Biochemist: The target is a STAS/SEC14 domain-containing protein from Bacteroidota: MSYSIEIDHVRKIVIHRHKGNIQRSELGDFWRELLAIKEFTERKYNLLTDYRKAKFSFSDEELEPVDTFLKSIKHIIDGKRNAVIVNDPDNYALTLLVGKESAKQVNFHVNLFSTEKAAFDYLM

The starting nanobody is: QVQLVESGGALVQPGGSLRLSCAASGFTIKNIYLRWYRQAPGKEREWVAGMLDVFDITSYEDSVKGRFTISRDDARNTVYLQMNSLKPEDTAVYYCNVIFEGDYWGQGTQVTVSS

Here is the predicted structure of the unmutated complex.
């Protein structure tokens, strides 16, 4: 398992950290698990995603079907935030790979940060 | 409007096979999260299998891994559960479930594994 999920009940966030290459299937496994967490699906918990030790093993072109998926779960993610921690938050390619524009269309707020503190400040 | 109709449940002997179908209408099943659940008498409904093809995954509860296979036919807008090597403990009502702008369930189909 190259990722972990932790629930921070004080800050009301779900913390996702990934090490190593990110396969499309591992993104799917994460979403499957996240959609089973009532804190996220039924309560107003936000998402922190730590990719500082991860590398993507797929292209942004392989993400087109993700738009349909995100629209299908809009009732869950509408108004929520995902703070994504990466080493180079200004990298345009990373914004595509984390689905920032697709998320915007369903009012799911994805932003990139280089530090944990900045990411937590965004989620508060 | 979203509808899910399961079929294919039957009485079978241990070691037998069944293929369940879930016909969907009112939406397209491609690229959304498709799940099978089951509920044995007196027990809570439990997850059995899931498919999220946008990420190329299928996943299974441990007791059914290697015996059950979830699949879909996009042309027929139908989800399947192939169940092989059936055991008495697989006896349950099986439900198809989707998350598509809501949480939708079929009416269920009864599977009974008995000698």
């Amino acid at each position: 398992m190259s990722y972990s999920i932790e629930i921070d009940h004080v800050r009301k966030i779900v913390i996702h950290r990934h090490k190593g290459n990110i396969q499309r299937s591992e993104l799917g496994d994460f979403w499957r698990e996240l959609l089973a967490i009532k804190e996220f699906t039924e309560r107003k918990y936000n998402l922190l995603t730590d990719y500082r030790k991860a590398k993507f093993s797929f292209s942004d072109e392989e993400l087109e079907p993700v738009d349909t998926f995100l629209k299908s779960i809009k009732h869950i993610i509408d108004g929520k935030r995902n703070a994504v921690i990466v080493n180079d938050p200004d990298n345009y390619a990373l914004t595509l790979l984390v689905g920032k524009e697709s998320a915007k269309q369903v009012n799911f707020h994805v932003n990139l940060f280089s530090t944990e503190k900045a990411a937590f400040d965004y989620l508060m | 409007q979203v509808q899910l109709v399961e079929s294919g449940g039957a009485l079978v002997q241990p070691g037998g096979s069944l293929r369940l179908s879930c016909a969907a209408s009112g939406f397209t099943i491609k690229n959304i999260y498709l799940r099978w659940y089951r509920q044995a008498p007196g027990k809570e409904r439990e997850w059995v299998a899931g498919m999220l093809d946008v990420f190329d995954i299928t996943s299974y509860e441990d007791s059914v891994k290697g015996r059950f296979t979830i699949s879909r036919d996009d042309a027929r807008n139908t989800v399947y559960l192939q169940m092989n090597s059936l055991k008495p403990e697989d006896t349950a009502v099986y439900y198809c479930n989707v998350i598509f702008e809501g949480d939708y369930w079929g009416q269920g189909t009864q599977v009974t594994v008995s000698s």

How does it sit, numbering each chain sequentially?

Structural biologist: Every structure and change in binding here is predicted, not measured. The nanobody lies across a mostly helical surface. In its CDR2, F55 nestles among target L27, G28, W31, V66 and F69, with binder L52 and V54 also against F69, while D56 forms a salt bridge to target R24. CDR1 touches target R32, P65, T68 and S72, and the CDR3 backbone hydrogen-bonds to target S72 and H75. This design is our first reference.

Biochemist: Where does the F55→N + F100→Q mutant land relative to it?

Structural biologist: Far below it in predicted binding, with no reliable placement on the target. Polar amides replace both the ring in the hydrophobic patch and the ring against target S72. Lost packing is a likely cause, though the substitutions cannot be separated.

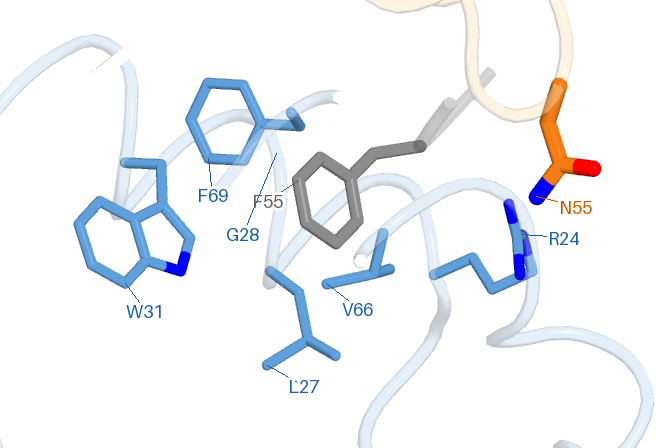
F55→N overlaid on the earlier pose, with the old side chain gray, the new one orange, and target residues including W31 and F69 blue. Here and below, any dashes link polar atoms that lie close in one sampled model; the text counts only contacts that most of the models share.

Biochemist: Is V54→T neutral for binding?

Structural biologist: No, it's predicted to be beneficial, and becomes the reference. Threonine keeps valine's backbone hydrogen bond to target R24 and its packing against P65, V66 and F69, presumably because both have the same branched shape. Binder I32 loses contact with target S72. These contacts don't explain the gain.

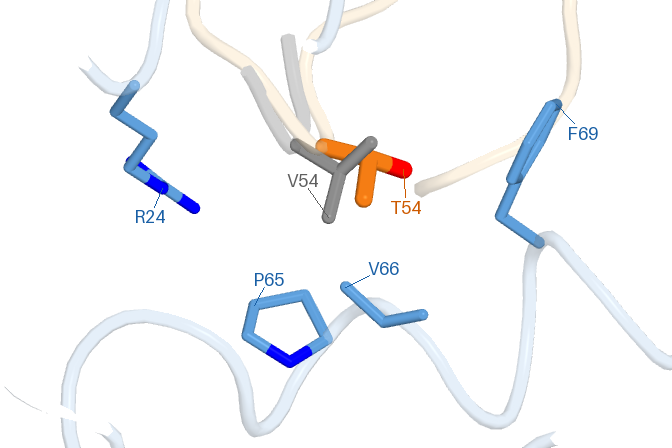
V54→T with target R24, P65, V66 and F69.

Biochemist: How should D53→S + G102→E rank against that reference?

Structural biologist: Far below, with no dependable pose predicted. Binder D53 has no steady target contact, whereas the G102 backbone bonds to target H75. Adding a side chain there might disturb that geometry.

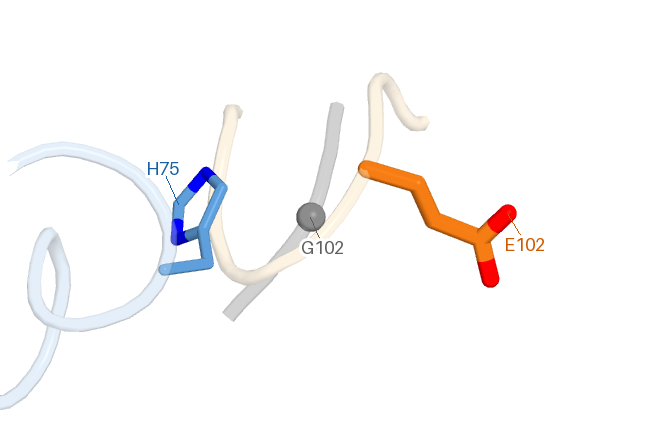
G102→E overlaid on the earlier pose, by target H75.

Biochemist: Would I99→L + G102→E be a gain or a loss?

Structural biologist: A large predicted loss, again without a convincing pose. Binder I99 only grazes target S72, I73, H75 and I76. Suspicion falls on G102→E, shared with the previous mutant, but neither isolates it.

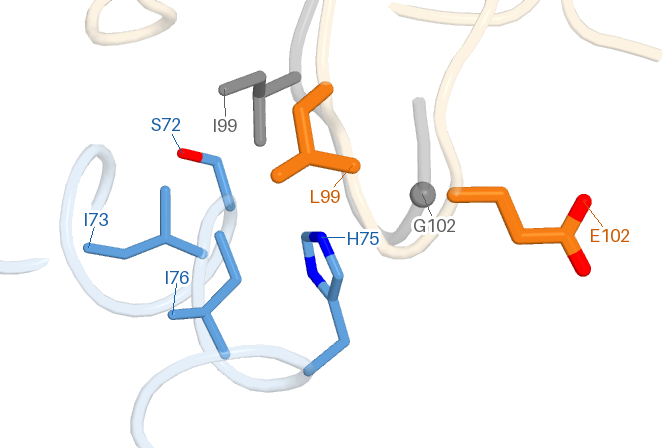
I99→L + G102→E overlaid on the earlier pose, by target S72, I73, H75 and I76.

Biochemist: Where does F55→L + F100→I land?

Structural biologist: Far below the reference in the predictions, its placement uncertain. Both replacements are hydrophobic, so greasiness alone seems unable to replace the rings, one against target W31 and F69, the other now just brushing S72.

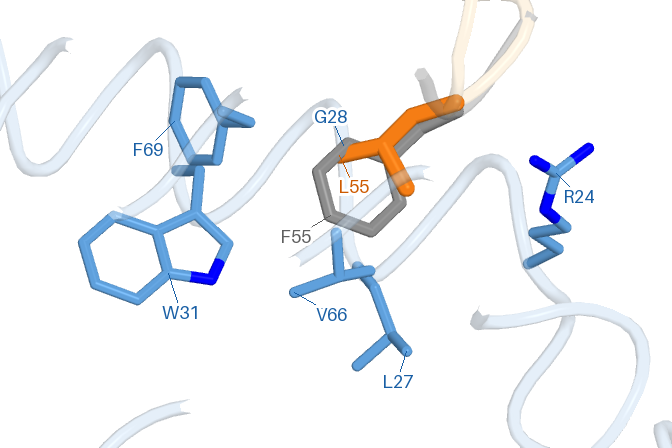
F55→L overlaid on the earlier pose, by target L27, W31 and F69.

Biochemist: Is D56→N + I57→S a neutral change?

Structural biologist: No, it improves predicted binding, and both are carried forward. Binder N56 rests against target R24, giving up the salt bridge. Binder S57 loses isoleucine's contact with target S25, keeps G28 and adds a hydrogen bond to D29. Binder F55 also regains its starting backbone bond to target S25. A small polar residue may suit this spot, though the credit belongs to the pair.

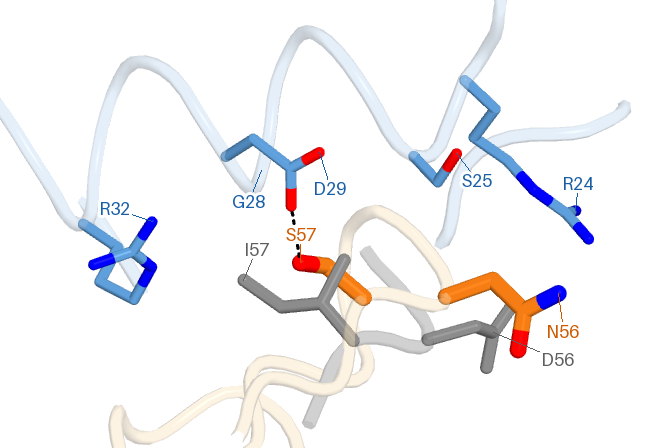
D56→N + I57→S with target R24, S25, G28, D29 and R32.

Biochemist: How should S59→T + I99→P rank?

Structural biologist: Far below the reference, with no trustworthy modelled pose. Binder S59 hydrogen-bonds to target R32, while I99 skims the surface around target I73. Threonine might crowd R32, or proline might distort CDR3.

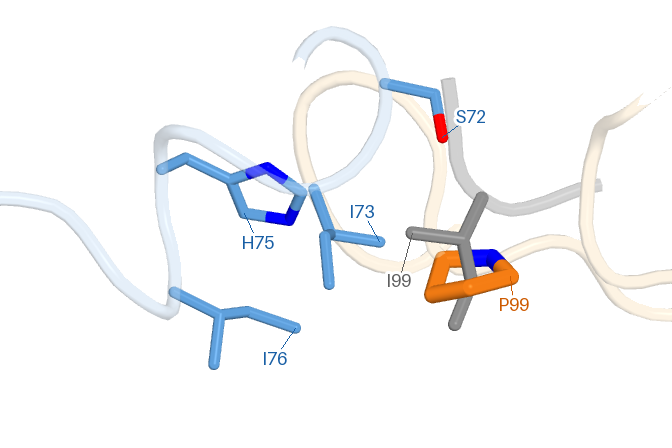
I99→P with target S72, I73, H75 and I76.

Biochemist: Would L52→G + I99→T be a gain or a loss?

Structural biologist: A large predicted loss, leaving the pose unresolved. Glycine removes the leucine side chain lying against target F69, plausibly leaving a gap. Threonine also makes the lightly contacting position 99 more polar, so either could contribute.

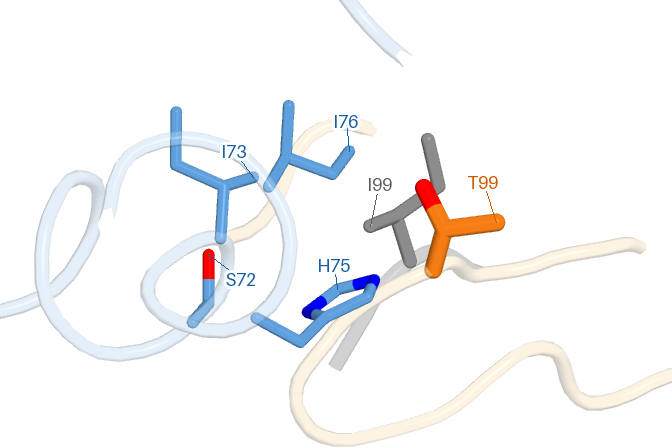
I99→T overlaid on the earlier pose, by target S72, I73, H75 and I76.

Biochemist: Where does T54→E land?

Structural biologist: Far below the reference in computed binding. Threonine touches target P65 and V66; glutamate keeps only P65, although binder I32 recovers target S72. A long, charged side chain probably fits poorly at this hydrophobic edge, near acidic target E64.

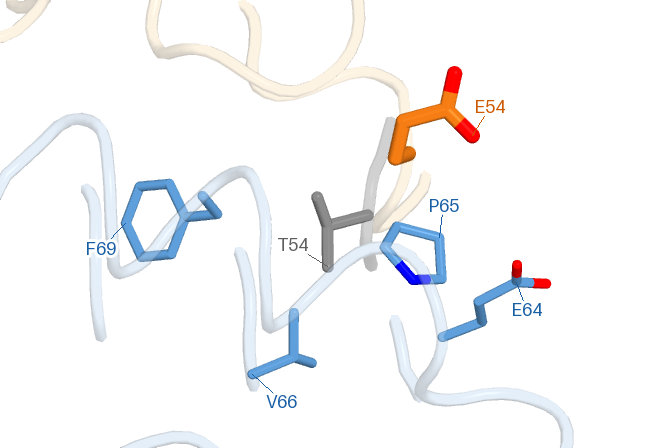
T54→E with target E64, P65, V66 and F69.

Biochemist: Is D53→R neutral?

Structural biologist: No, it's predicted to be strongly detrimental, with no reliable pose. Binder D53 has no consistent target partner, so contacts don't explain this. Aspartate might support the CDR2 loop's shape, or arginine might be too bulky.

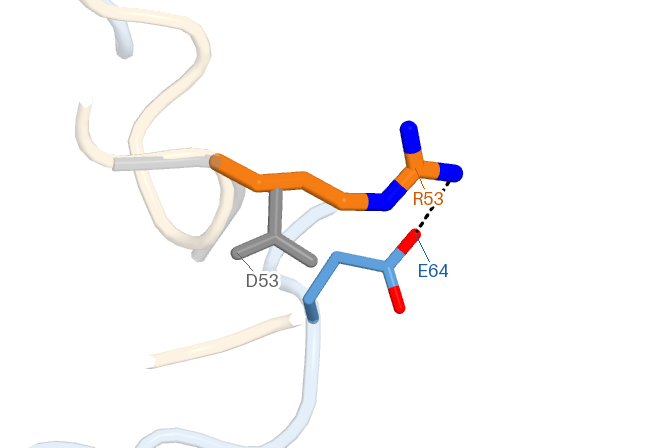
D53→R with target E64.

Biochemist: How should K30→N + N31→R rank?

Structural biologist: Far below the reference in predicted binding. Binder position 30 grazes target T68 either way. Binder R31 keeps asparagine's contact with T68 and adds a salt bridge to target E64, while I32 regains target S72. The contacts leave the loss unexplained: a new salt bridge guarantees nothing.

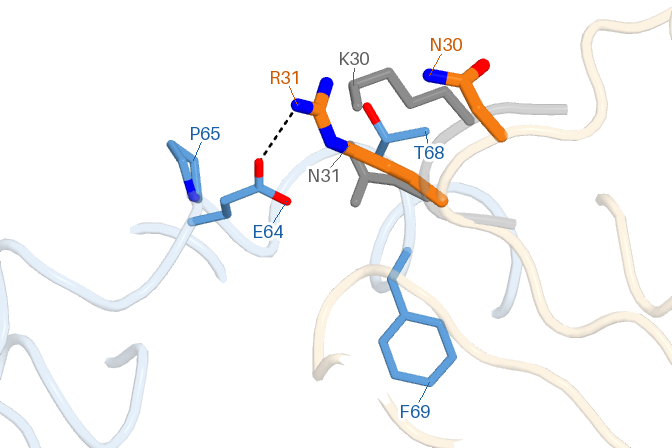
K30→N + N31→R with target E64, P65, T68 and F69.

Biochemist: Would F55→I alone be a gain or a loss?

Structural biologist: A large predicted loss, with no convincing placement. Phenylalanine spans target R24, L27, G28, W31, V66 and F69, and a shorter, branched isoleucine probably cannot fill that space. Here the loss traces to position 55 itself.

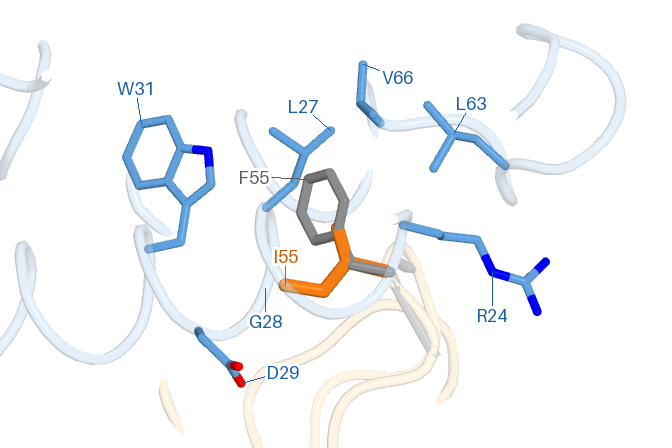
F55→I overlaid on the earlier pose, by target L27, W31 and V66.

Biochemist: Where does T58→I + S59→G land?

Structural biologist: Far above the reference in predicted binding, so it takes over. Binder position 58 brushes target D29 before, and both D29 and R32 after. Glycine gives up serine's hydrogen bond and packing with R32, leaving only a faint touch. That doesn't explain the gain; perhaps the pair lets CDR2 settle better.

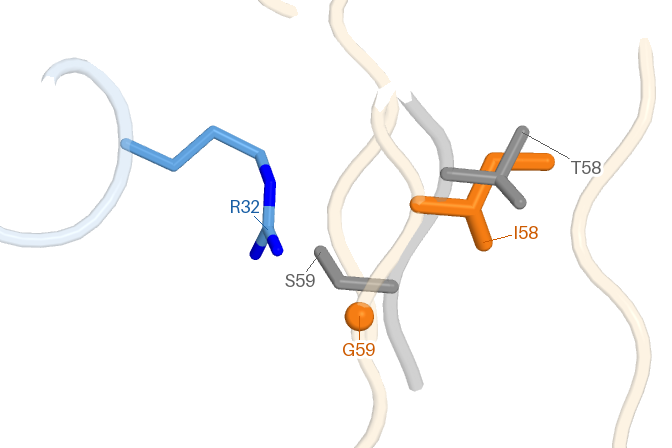
T58→I + S59→G with target R32.

Biochemist: Is F55→Y + G102→F neutral?

Structural biologist: No, it's modelled as highly detrimental, with an uncertain pose. Tyrosine keeps the ring but brings a hydroxyl to the hydrophobic patch, while phenylalanine adds bulk where glycine bonds to target H75. Either could be responsible.

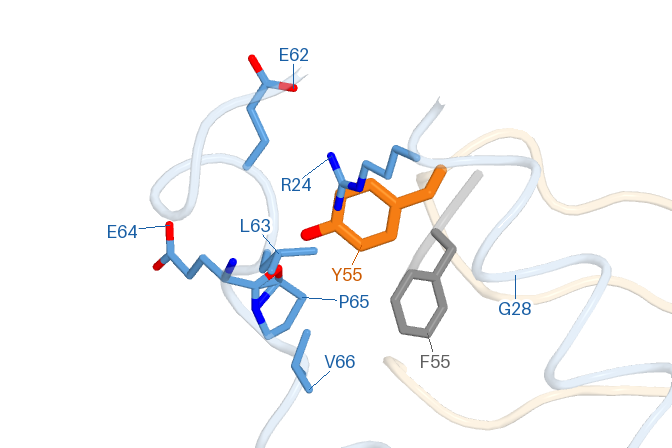
F55→Y overlaid on the earlier pose, by target R24, L63 and V66.

Biochemist: How should Y33→H + F55→Q rank?

Structural biologist: Far below the reference, without a dependable predicted pose. Histidine shrinks the ring lying against target R32 and L35, and glutamine replaces the one against target W31 and F69. Both plausibly sacrifice nonpolar packing.

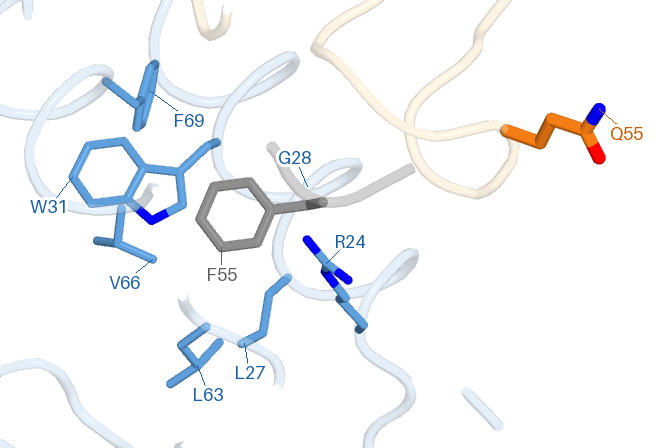
F55→Q overlaid on the earlier pose, by target W31, V66 and F69.

Biochemist: Would L52→V + F55→I be a gain or a loss?

Structural biologist: A large computed loss, with no settled placement. Valine shortens a side chain that reaches target R32 and F69, but F55→I is damaging alone, so valine's effect is unknown.

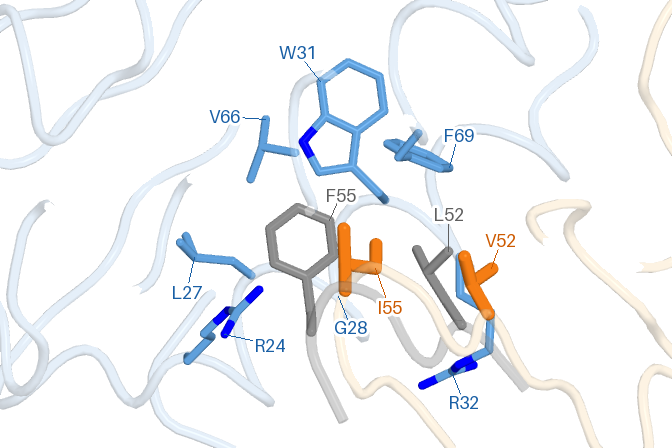
L52→V + F55→I with target W31, R32, V66 and F69.

Biochemist: Where does G59→D + F100→E land?

Structural biologist: Below the reference in predicted binding. Aspartate, like glycine, hardly engages target R32, despite its opposite charge. Glutamate loosens phenylalanine's contact with target S72, although binder E101 now leans on that serine. Losing the ring or the flexible glycine could account for the drop.

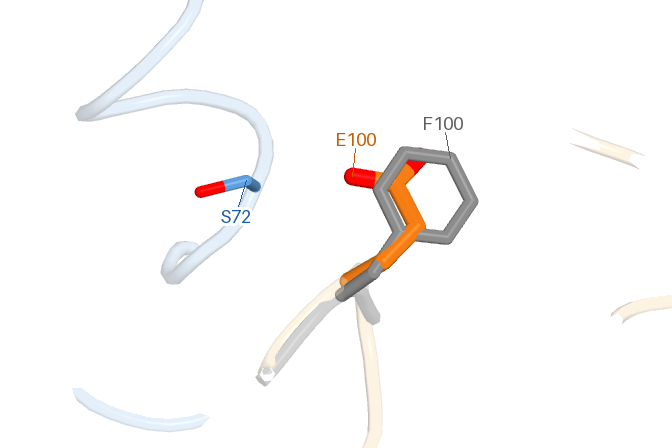
F100→E with target S72.

Biochemist: Is N31→L + F55→I neutral?

Structural biologist: No, it's predicted to be very detrimental, and the pose is unreliable. Binder N31 normally rests against target P65 and T68, but losing the F55 ring could explain the result by itself.

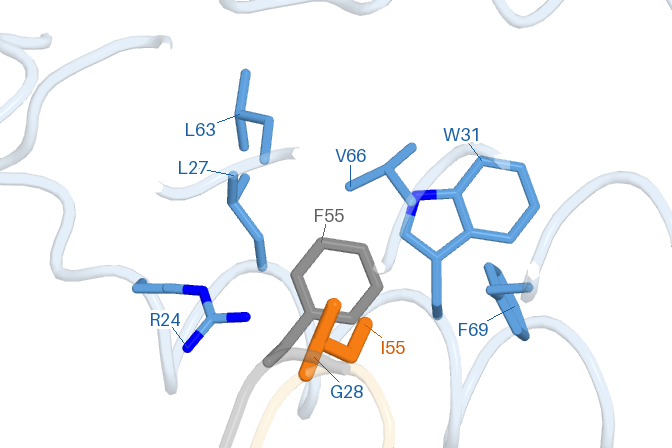
F55→I with target L27, W31, V66 and F69.

Biochemist: Which design is best overall?

Structural biologist: The one carrying V54→T + D56→N + I57→S + T58→I + S59→G, all in CDR2. Its interface is confidently modelled, and its predicted binding is far better than the start's.

Its sequence is: QVQLVESGGALVQPGGSLRLSCAASGFTIKNIYLRWYRQAPGKEREWVAGMLDTFNSIGYEDSVKGRFTISRDDARNTVYLQMNSLKPEDTAVYYCNVIFEGDYWGQGTQVTVSS

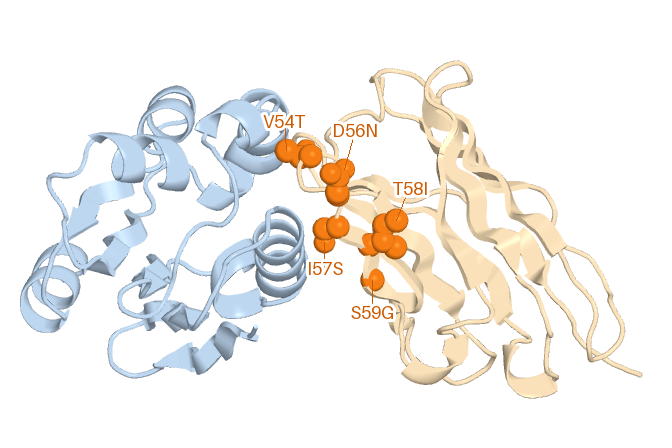
The final complex, with the target pale blue, the binder pale orange and side chains that differ from the start as orange spheres.

Biochemist: What does this target want from a binder?

Structural biologist: The predictions favor phenylalanine at binder position 55, set among target L27, W31, V66 and F69. Around it they favor threonine at 54, asparagine at 56 paired with a small serine at 57, which finally hydrogen-bonds to target D29 and R32, and isoleucine at 58 paired with glycine at 59.

The best design also keeps binder N31 against target P65 and T68, aromatic Y33 and aliphatic I99 against target L35, and L52 against target F69. In CDR3, the F100 ring and E101 backbone meet target S72, and G102 bonds to target H75.

The predictions argue against replacing F55, or putting glutamate at 54 or arginine at 53. Changes to binder CDR1, L52, I99, F100 and G102 also fare poorly, but only paired substitutions support that caution.